# Editing a nanobody against a DUF3781 domain-containing protein

The target is a DUF3781 domain-containing protein: MNNYKIEILDKICYTELVFARINKKLSLQLSKEKIIEMIDAIILETNEEQFQKEGKNIYITNKEKNIRLTINSYTNRIITADQLNKLKEKTTNKPTK

The starting nanobody, numbered sequentially along its chain: EVQLLESGGGLVQAGDSLRLSCAASGRTSSGRRDGWFRQAPGKEREFVAAIFTIIGMTYYADSVKGRFTISRDNAKNTVYLQMNSLKPEDTAIYYCAAGVPGPSDDGGEYYGIQYWGQGTQVTVSS

Predicted complex (target, then binder):
């Protein structure tokens, strides 16, 4: 769309607890600073066509990184990050050609 | 409170180079993220470049890759944007931005882009 990416980068914020949640959900052991830089990089790299506002949340889906970010649009807080393949069990997880 | 002061803008011809500087003063901390954004007349502000100090990575908008280089001098608390092979479409007000941990006492630190410079004009004539 227009400038969701810039607004999100300008206003995104983190609570102390979300860093542990992100590490757990993504099976990582990154420092707070590395998580922040990873999230910024995902937002920068993801086409705005993959930003979906639904209710109070903005979902940013990056298929290449296998990550979806969930951000509260009212508070601008990142809520969680999920692996896309864990959102799908085993129905159509086929390799590419 | 962080104050950002851009410098180095001006009028140049297509193909020329310019180096922008963004000096930060006031409270600073490790883990600061720095970036450059620009806004041409009648257009929305757009991302140009970012430098991530902890992982040591730089990122660029596709329109400037290979021509622009962001760097940082931590001793001077200054971020630079080296702009080579300038084109008329690079004409814009260039803003530096910095995300620093906020002085929040309410339950944690905030790591957004929280401070913007006043902007410096870059004009590229053909």
């Amino acid at each position: 769309m227009n400038n969701y990416k810039i607004e999100i980068l300008d206003k995104i914020c983190y609570t102390e607890l979300v860093f542990a949640r992100i590490n757990k959900k993504l099976s990582l052991q990154l420092s707070k600073e590395k998580i922040i830089e990873m999230i910024d990089a995902i937002i920068l790299e993801t086409n705005e066509e993959q930003f979906q506002k639904e209710g109070k949340n903005i979902y940013i889906t990056n298929k290449e990184k296998n990550i979806r970010l969930t951000i509260n649009s009212y508070t601008n807080r990142i809520i969680t990050a999920d692996q896309l393949n864990k959102l799908k069990e085993k129905t159509t997880n086929k390799p590419t050609k | 409170e962080v104050q950002l002061l851009e410098s180095g803008g001006g009028l140049v011809q297509a193909g020329d180079s310019l180096r922008l500087s963004c000096a930060a003063s006031g409270r600073t901390s490790s883990g600061r993220r720095d970036g450059w954004f620009r806004q041409a007349p009648g257009k929305e502000r757009e991302f140009v470049a970012a430098i991530f100090t902890i992982i040591g990575m730089t990122y660029y908008a596709d329109s400037v890759k290979g021509r622009f280089t962001i760097s940082r001098d931590n001793a001077k608390n200054t971020v630079y944007l080296q702009m080579n092979s300038l084109k008329p479409e690079d004409t814009a007000i260039y803003y530096c931005a910095a995300g620093v941990p906020g002085p929040s006492d309410d339950g944690g630190e905030y790591y957004g882009i929280q401070y913007w410079g006043q902007g410096t004009q870059v004009t590229v004539s053909s």

All structures and binding outcomes here are computed predictions, with no experimental measurements behind them.

## The CDR loops and the target's acidic surface

Design 1 combines I54D in CDR2 with Y110F in CDR3. Ile54 lies against target Glu33, Lys34 and Glu37, while Tyr110 grazes target Cys13 and Tyr14. The pair makes predicted binding weaker. The model cannot place this variant reliably, though an aspartate beside glutamates may well be repelled.

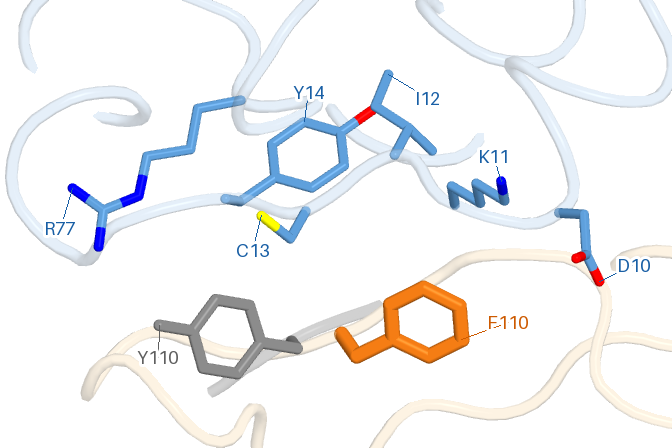
Y110F near target Cys13 and Tyr14, with the old side chain gray, the new one orange and target residues blue. The close-ups each come from a single predicted structure, whose polar contacts are dashed; a bond that most other predictions lack is treated as absent in the text.

Design 2 makes R32Y in CDR1 and Y111K in CDR3. Arg32 has no lasting partner, and Tyr111 brushes target Ile12. Predicted binding goes up, and this becomes the working design. Tyr32 rests against target Glu33, and Lys111 lightly touches target Ile12 and Cys13. The added aromatic contact may help, but neither edit is tested alone.

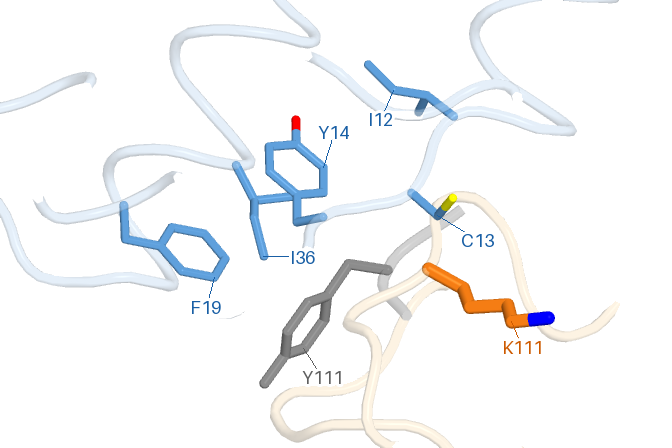
Y111K beside target Ile12, Cys13 and Tyr14.

Design 3 tries I54L, where isoleucine contacts target Glu33, Lys34 and Glu37. Neither the variant nor the working design is predicted to bind better, so Ile54 stays. Leucine loses Lys34 but keeps both glutamates, including a backbone hydrogen bond to Glu37, which apparently suffices.

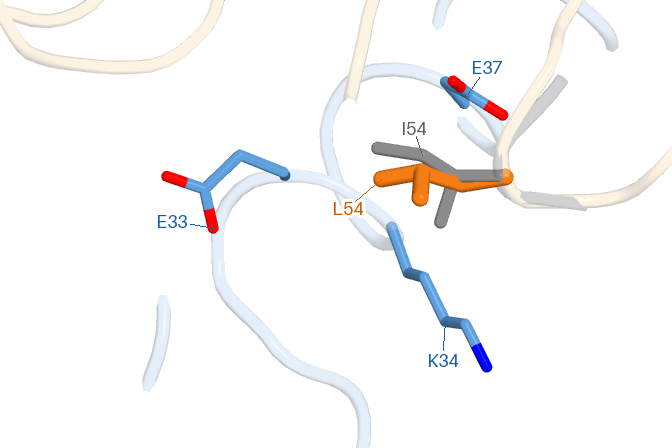
I54L beside target Glu33, Lys34 and Glu37.

Design 4 pairs R33K with Y110R. Arg33 in CDR1 touches target Ile36 and forms a salt bridge with Asp40. Tyr110 now lies against target Tyr14, Phe19, Lys32 and Ile36. The model says the edits weaken the interface. Lys33 keeps the salt bridge, but Arg110 only skims target Lys11 to Cys13. Losing the ring's packing and the backbone bond to Tyr14 is a likely cost.

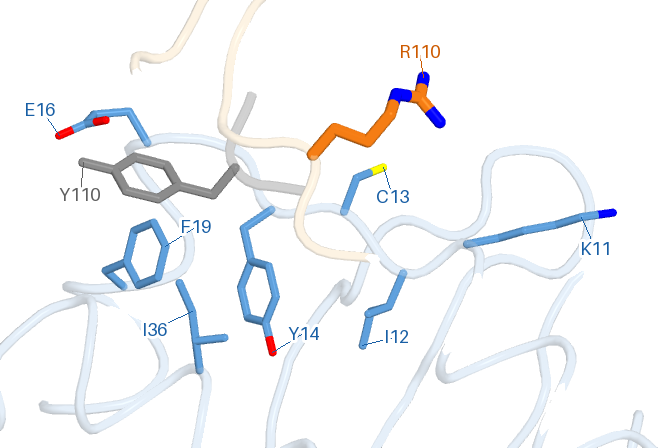
Y110R with target Lys11 to Tyr14, Phe19 and Ile36.

## The target's Cys13 loop and Glu37

Design 5 makes E109I in CDR3, replacing a glutamate that pairs with target Arg77. The edit makes predicted binding little different and is set aside. Ile109 settles against target Cys13 and Thr15, perhaps offsetting the loss of the salt bridge and of binder Gly112's backbone bond to target Ile12.

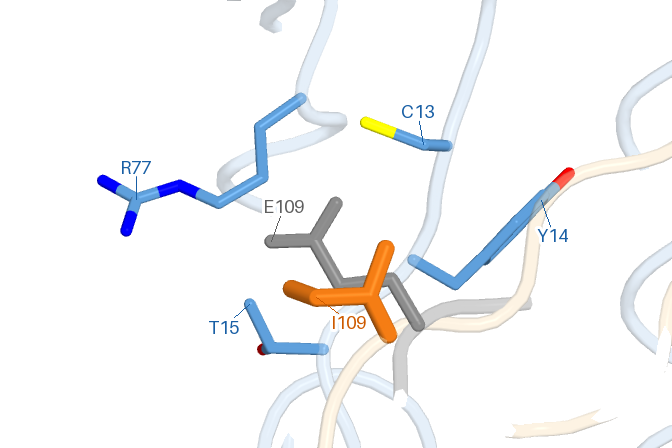
E109I with target Cys13, Thr15 and Arg77.

Design 6 combines I55K and E109D. Ile55 in CDR2 contacts target Lys34 and Glu37, and Glu109 pairs with target Arg77. Predicted binding falls sharply. No dependable arrangement of the complex emerges, so contacts cannot explain the loss.

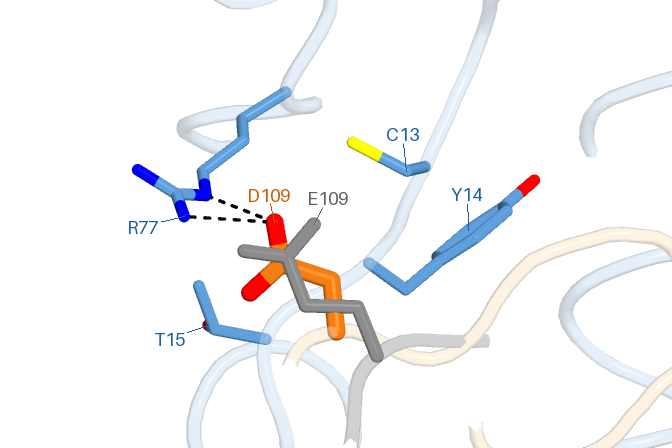
E109D near target Cys13, Thr15 and Arg77.

Design 7 makes T53R, I55S, G99R and E109I. Thr53 grazes target Glu37, Ile55 meets target Lys34 and Glu37, Gly99 in CDR3 has no regular partner, and Glu109 pairs with target Arg77. Of the two designs, the variant is the better predicted binder, and all four edits carry forward.

Arg99 hydrogen-bonds to the backbone of target Leu9, Asp10 and Ile12, a task suited to arginine's broad array of donors. Ser55 bonds to target Glu37, Ile109 touches target Cys13, and Arg53 finds no stable partner. Binder Gly108 and Tyr110 also gain bonds to target Glu16. This network plausibly explains the gain, though no single edit can be credited.

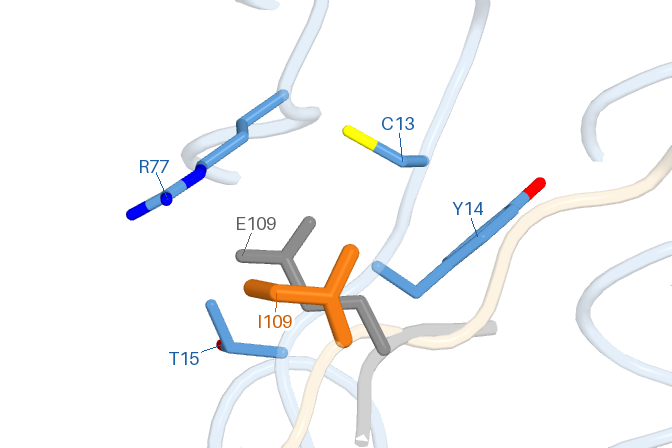
E109I among target Cys13, Tyr14, Thr15 and Arg77.

Design 8 tests S55N, at the serine bonded to target Glu37. The model says this weakens the interface. Asn55 holds no lasting contact, suggesting that its larger amide cannot reproduce the hydroxyl's bonding geometry.

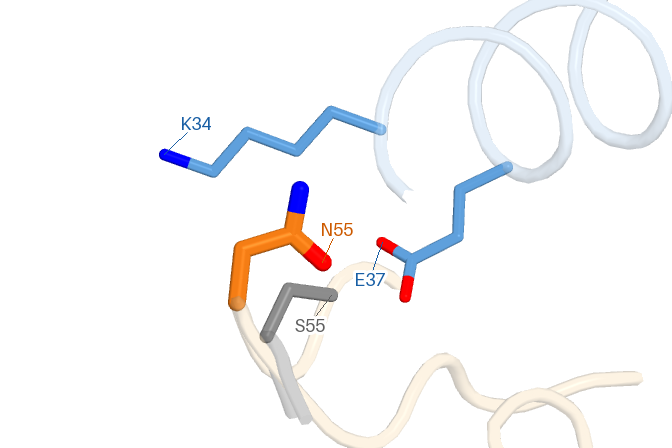
S55N beside target Lys34 and Glu37.

## CDR3 and the helix around target Asp40

Design 9 combines M57S, R99K, I109G and Q114Y. Met57 in CDR2 brushes target Glu37, Arg99 grips the target backbone, Ile109 touches target Cys13, and Gln114 in CDR3 meets target Asp10. The edits make predicted binding much weaker. Lys99 keeps the bond to target Leu9 and pairs with Asp40, but releases Asp10 and Ile12. Gly109 makes only glancing contacts, while Tyr114 reaches target Leu9 and Asp10. The lost bonds and packing probably outweigh the additions.

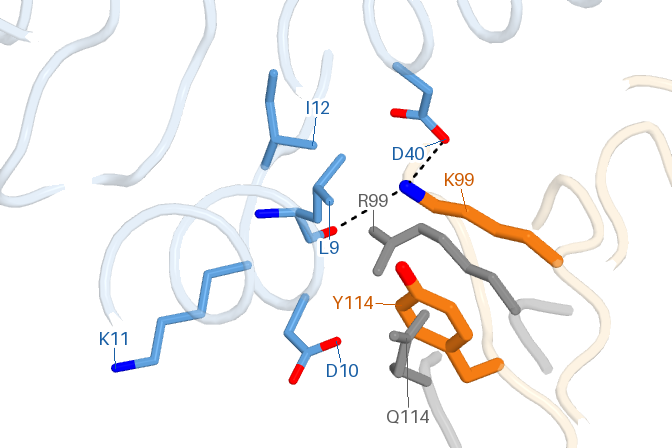
R99K and Q114Y with target Leu9, Asp10, Ile12 and Asp40.

Design 10 makes R33D and Y110W. Arg33 pairs with target Asp40, while Tyr110 contacts target Tyr14 and Phe19 and bonds to Glu16 and Lys32. Predicted binding goes down. Trp110 remains well surrounded, but Asp33 sits near target Glu37 and Asp40, and binder Arg99 loses its bonds to target Leu9 and Asp10. Replacing attraction with repulsion is a likely contributor.

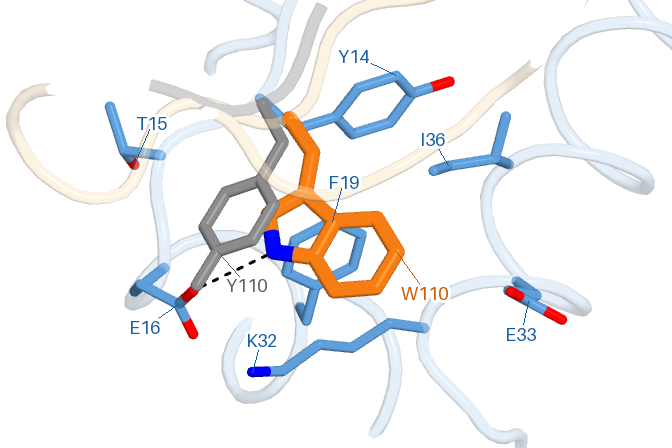
Y110W among target Tyr14, Glu16, Phe19, Lys32 and Ile36.

Design 11 pairs F52N and M57Y in CDR2. Phe52 covers target Glu37, Asp40 and Leu44, and Met57 just reaches Glu37. Between the two, the working design is the better predicted binder. Asn52 merely grazes Glu37 and Tyr57 finds no steady partner, so lost nonpolar contact may be responsible.

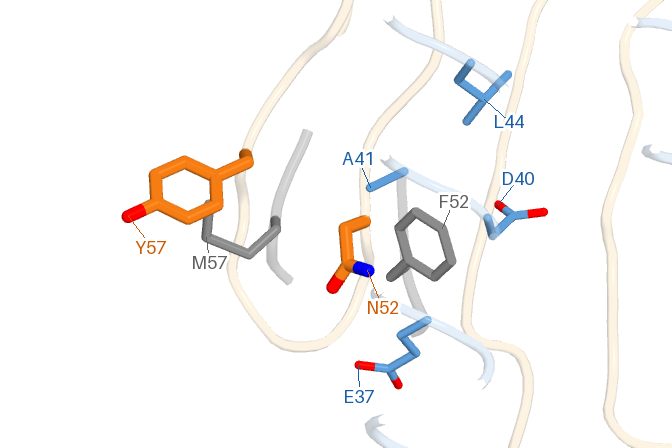
F52N and M57Y with target Glu37, Asp40, Ala41 and Leu44.

Design 12 makes R99P and Y110L. Arg99 bonds to the target backbone, and Tyr110 engages target Tyr14, Glu16, Phe19 and Lys32. The model says the interface weakens greatly. Pro99, with no hydrogen-bond donor, loses contact. Leu110 retains the backbone bond to Tyr14 and touches Phe19, but cannot make tyrosine's side-chain bonds. Both losses plausibly matter.

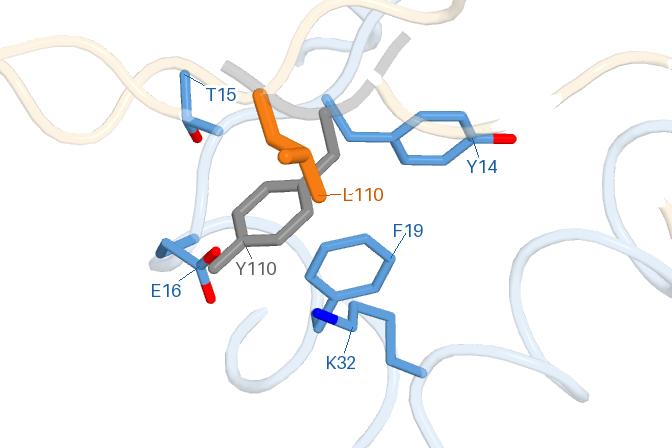
Y110L with target Tyr14, Glu16, Phe19 and Lys32.

Design 13 introduces D105Y and G107T at CDR3 positions with no consistent target contact. They leave predicted binding about the same and are not kept. Tyr105 skims target Ile36 and Thr107 stays clear, suggesting that both lie too far out to contribute much.

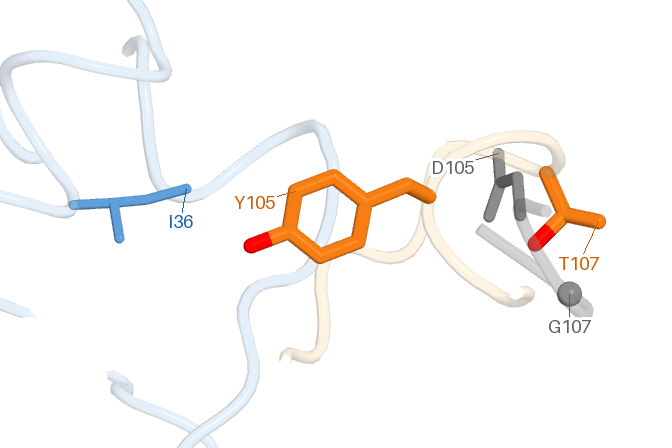
D105Y and G107T with target Ile36.

## CDR2 along the target helix

Design 14 combines I54L and M57S. Ile54 now lacks a steady partner, and Met57 brushes target Glu37. Predicted binding rises, and both edits join the working design. Leu54 rests against target Glu33, while Ser57 still only grazes Glu37. Leucine may fit better among these neighbours than it does in design 3, or the smaller residue 57 may help.

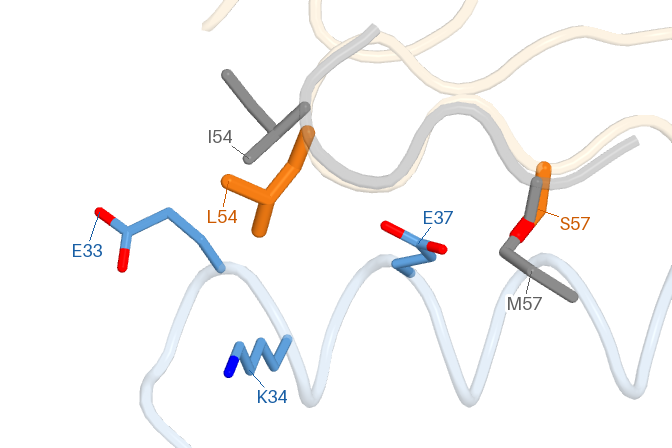
I54L and M57S beside target Glu33, Lys34 and Glu37.

Design 15 makes F52L, replacing the ring against target Glu37, Asp40 and Leu44. Of the two, the variant is the better predicted binder and becomes the working design. Leu52 contacts target Glu37 and Ala41, binder Ala50 reaches target Leu44, and Leu54 gains a backbone bond to Glu37. A smaller, still hydrophobic side chain seems to let CDR2 seat more closely, whereas the polar asparagine of design 11 scarcely makes contact.

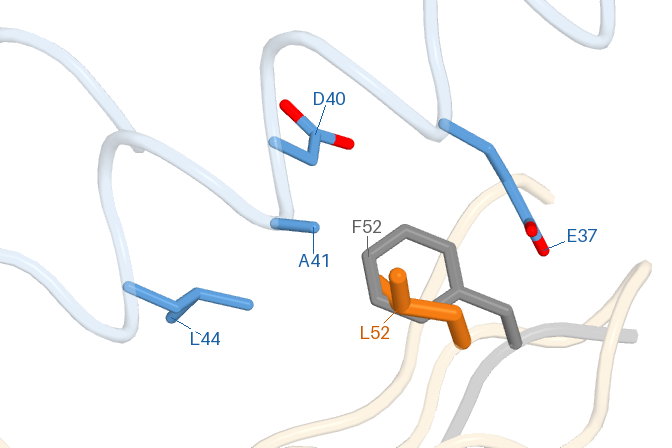
F52L with target Glu37, Asp40, Ala41 and Leu44.

Design 16 pairs R33Q with L54Y. Arg33 bonds to the backbone of target Leu9 and pairs with Asp40, while Leu54 spans target Glu33, Lys34 and Glu37. The model says the interface becomes far weaker. Gln33 touches target Asp40 and Leu44 without a salt bridge, and Tyr54 retains only Glu37. Binder Arg99 shifts to Asp40, releasing target Asp10 and Ile12, so the disturbance appears to spread into CDR3.

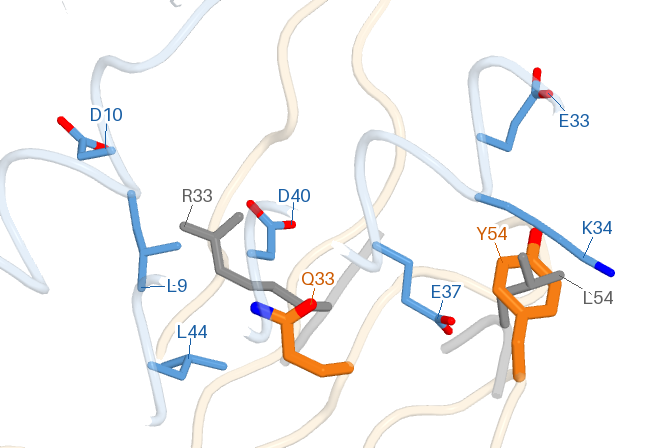
L54Y and R33Q with target Leu9, Glu33, Glu37 and Asp40.

## The flanks of the interface

Design 17 makes K111Y and Q114Y. Lys111 lies against target Cys13, and Gln114 against target Asp10. The pair makes predicted binding much weaker. Tyr111 only brushes target Ile12 and Cys13, while Tyr114 contacts target Leu9 and Asp10. Binder Arg99 loses its bonds to Leu9 and Asp10, perhaps because the added bulk displaces it.

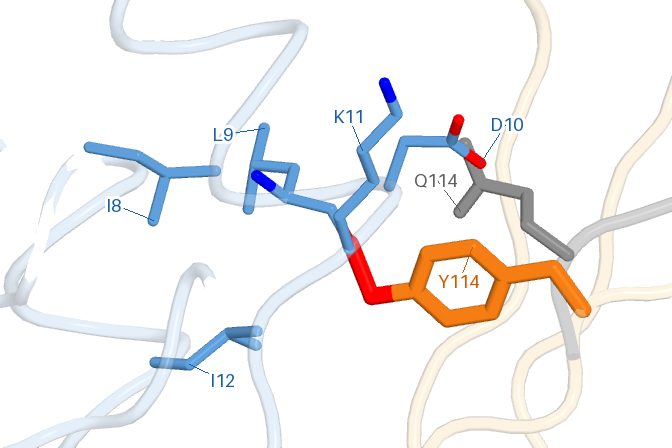
Q114Y beside target Ile8 to Ile12.

Design 18 combines Y32T, L52R, L54D and Y59W. Tyr32 touches target Ile36, both leucines meet target Glu37, and Tyr59 in CDR2 covers target Ala41, Leu44 and Glu45. Predicted binding drops steeply. Trp59 keeps its position's contacts and Arg52 forms salt bridges with target Glu37 and Asp40, but Thr32 disengages, Asp54 sits near Glu37, and binder Ser55 loses its bonds there. Repulsion at position 54 would fit design 1 as well.

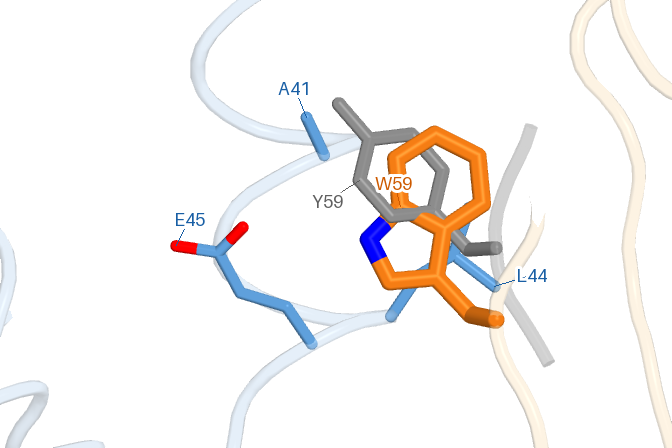
Y59W against target Ala41, Leu44 and Glu45.

Design 19 makes P103Y, D105S, K111Y and Q114Y in CDR3. Pro103 and Asp105 have no lasting partners, while Lys111 and Gln114 touch target Cys13 and Asp10 respectively. The working design is the better predicted binder of the two. Tyr103 and Ser105 stay unengaged, Tyr111 grazes target Tyr14, and Tyr114 meets Asp10. Binder Arg99 again loses its bond to Asp10, suggesting a milder form of the disturbance in design 17.

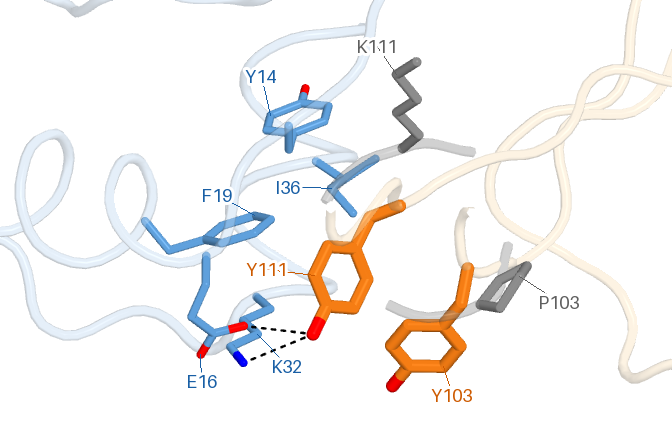
K111Y and P103Y with target Tyr14, Glu16 and Phe19, the old binder overlaid on the new pose.

## What the target wants from a binder

Design 15 is the best overall and is predicted to bind far better than the start, with a confidently modelled interface. It carries R32Y, F52L, T53R, I54L, I55S, M57S, G99R, E109I and Y111K.

Its sequence is: EVQLLESGGGLVQAGDSLRLSCAASGRTSSGYRDGWFRQAPGKEREFVAAILRLSGSTYYADSVKGRFTISRDNAKNTVYLQMNSLKPEDTAIYYCAARVPGPSDDGGIYKGIQYWGQGTQVTVSS

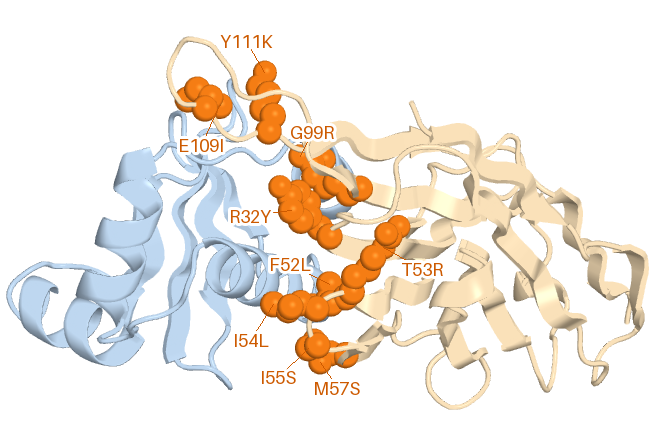
The final complex, with the target pale blue, the binder pale orange and side chains that differ from the start as orange spheres.

Along the target's acidic helix, the predictions favor leucine at binder positions 52 and 54 and a small hydroxyl at 55 to bond with target Glu37. Binder Phe47, Ala50 and Tyr59 cover target Leu44, while framework Phe37 and Arg45 meet target Ile6.

They also favor arginine at binder positions 33 and 99, the first pairing with target Asp40 and the second bonding to the backbone of target Leu9, Asp10 and Ile12. Binder Tyr110 supplies both a ring for target Tyr14 and Phe19 and a hydrogen bond to Glu16, with binder Ile109 and Lys111 lying against target Cys13.

The predictions disfavor designs with aspartate at 33 or 54, asparagine at 52 or 55, replacements for Arg99 or Tyr110, or tyrosines at both 111 and 114. Leu52 over phenylalanine and Ser55 over asparagine are established by single edits, while the other preferences are inferred from combinations. A new salt bridge is no assurance of better predicted binding when existing packing and backbone bonds are lost alongside it.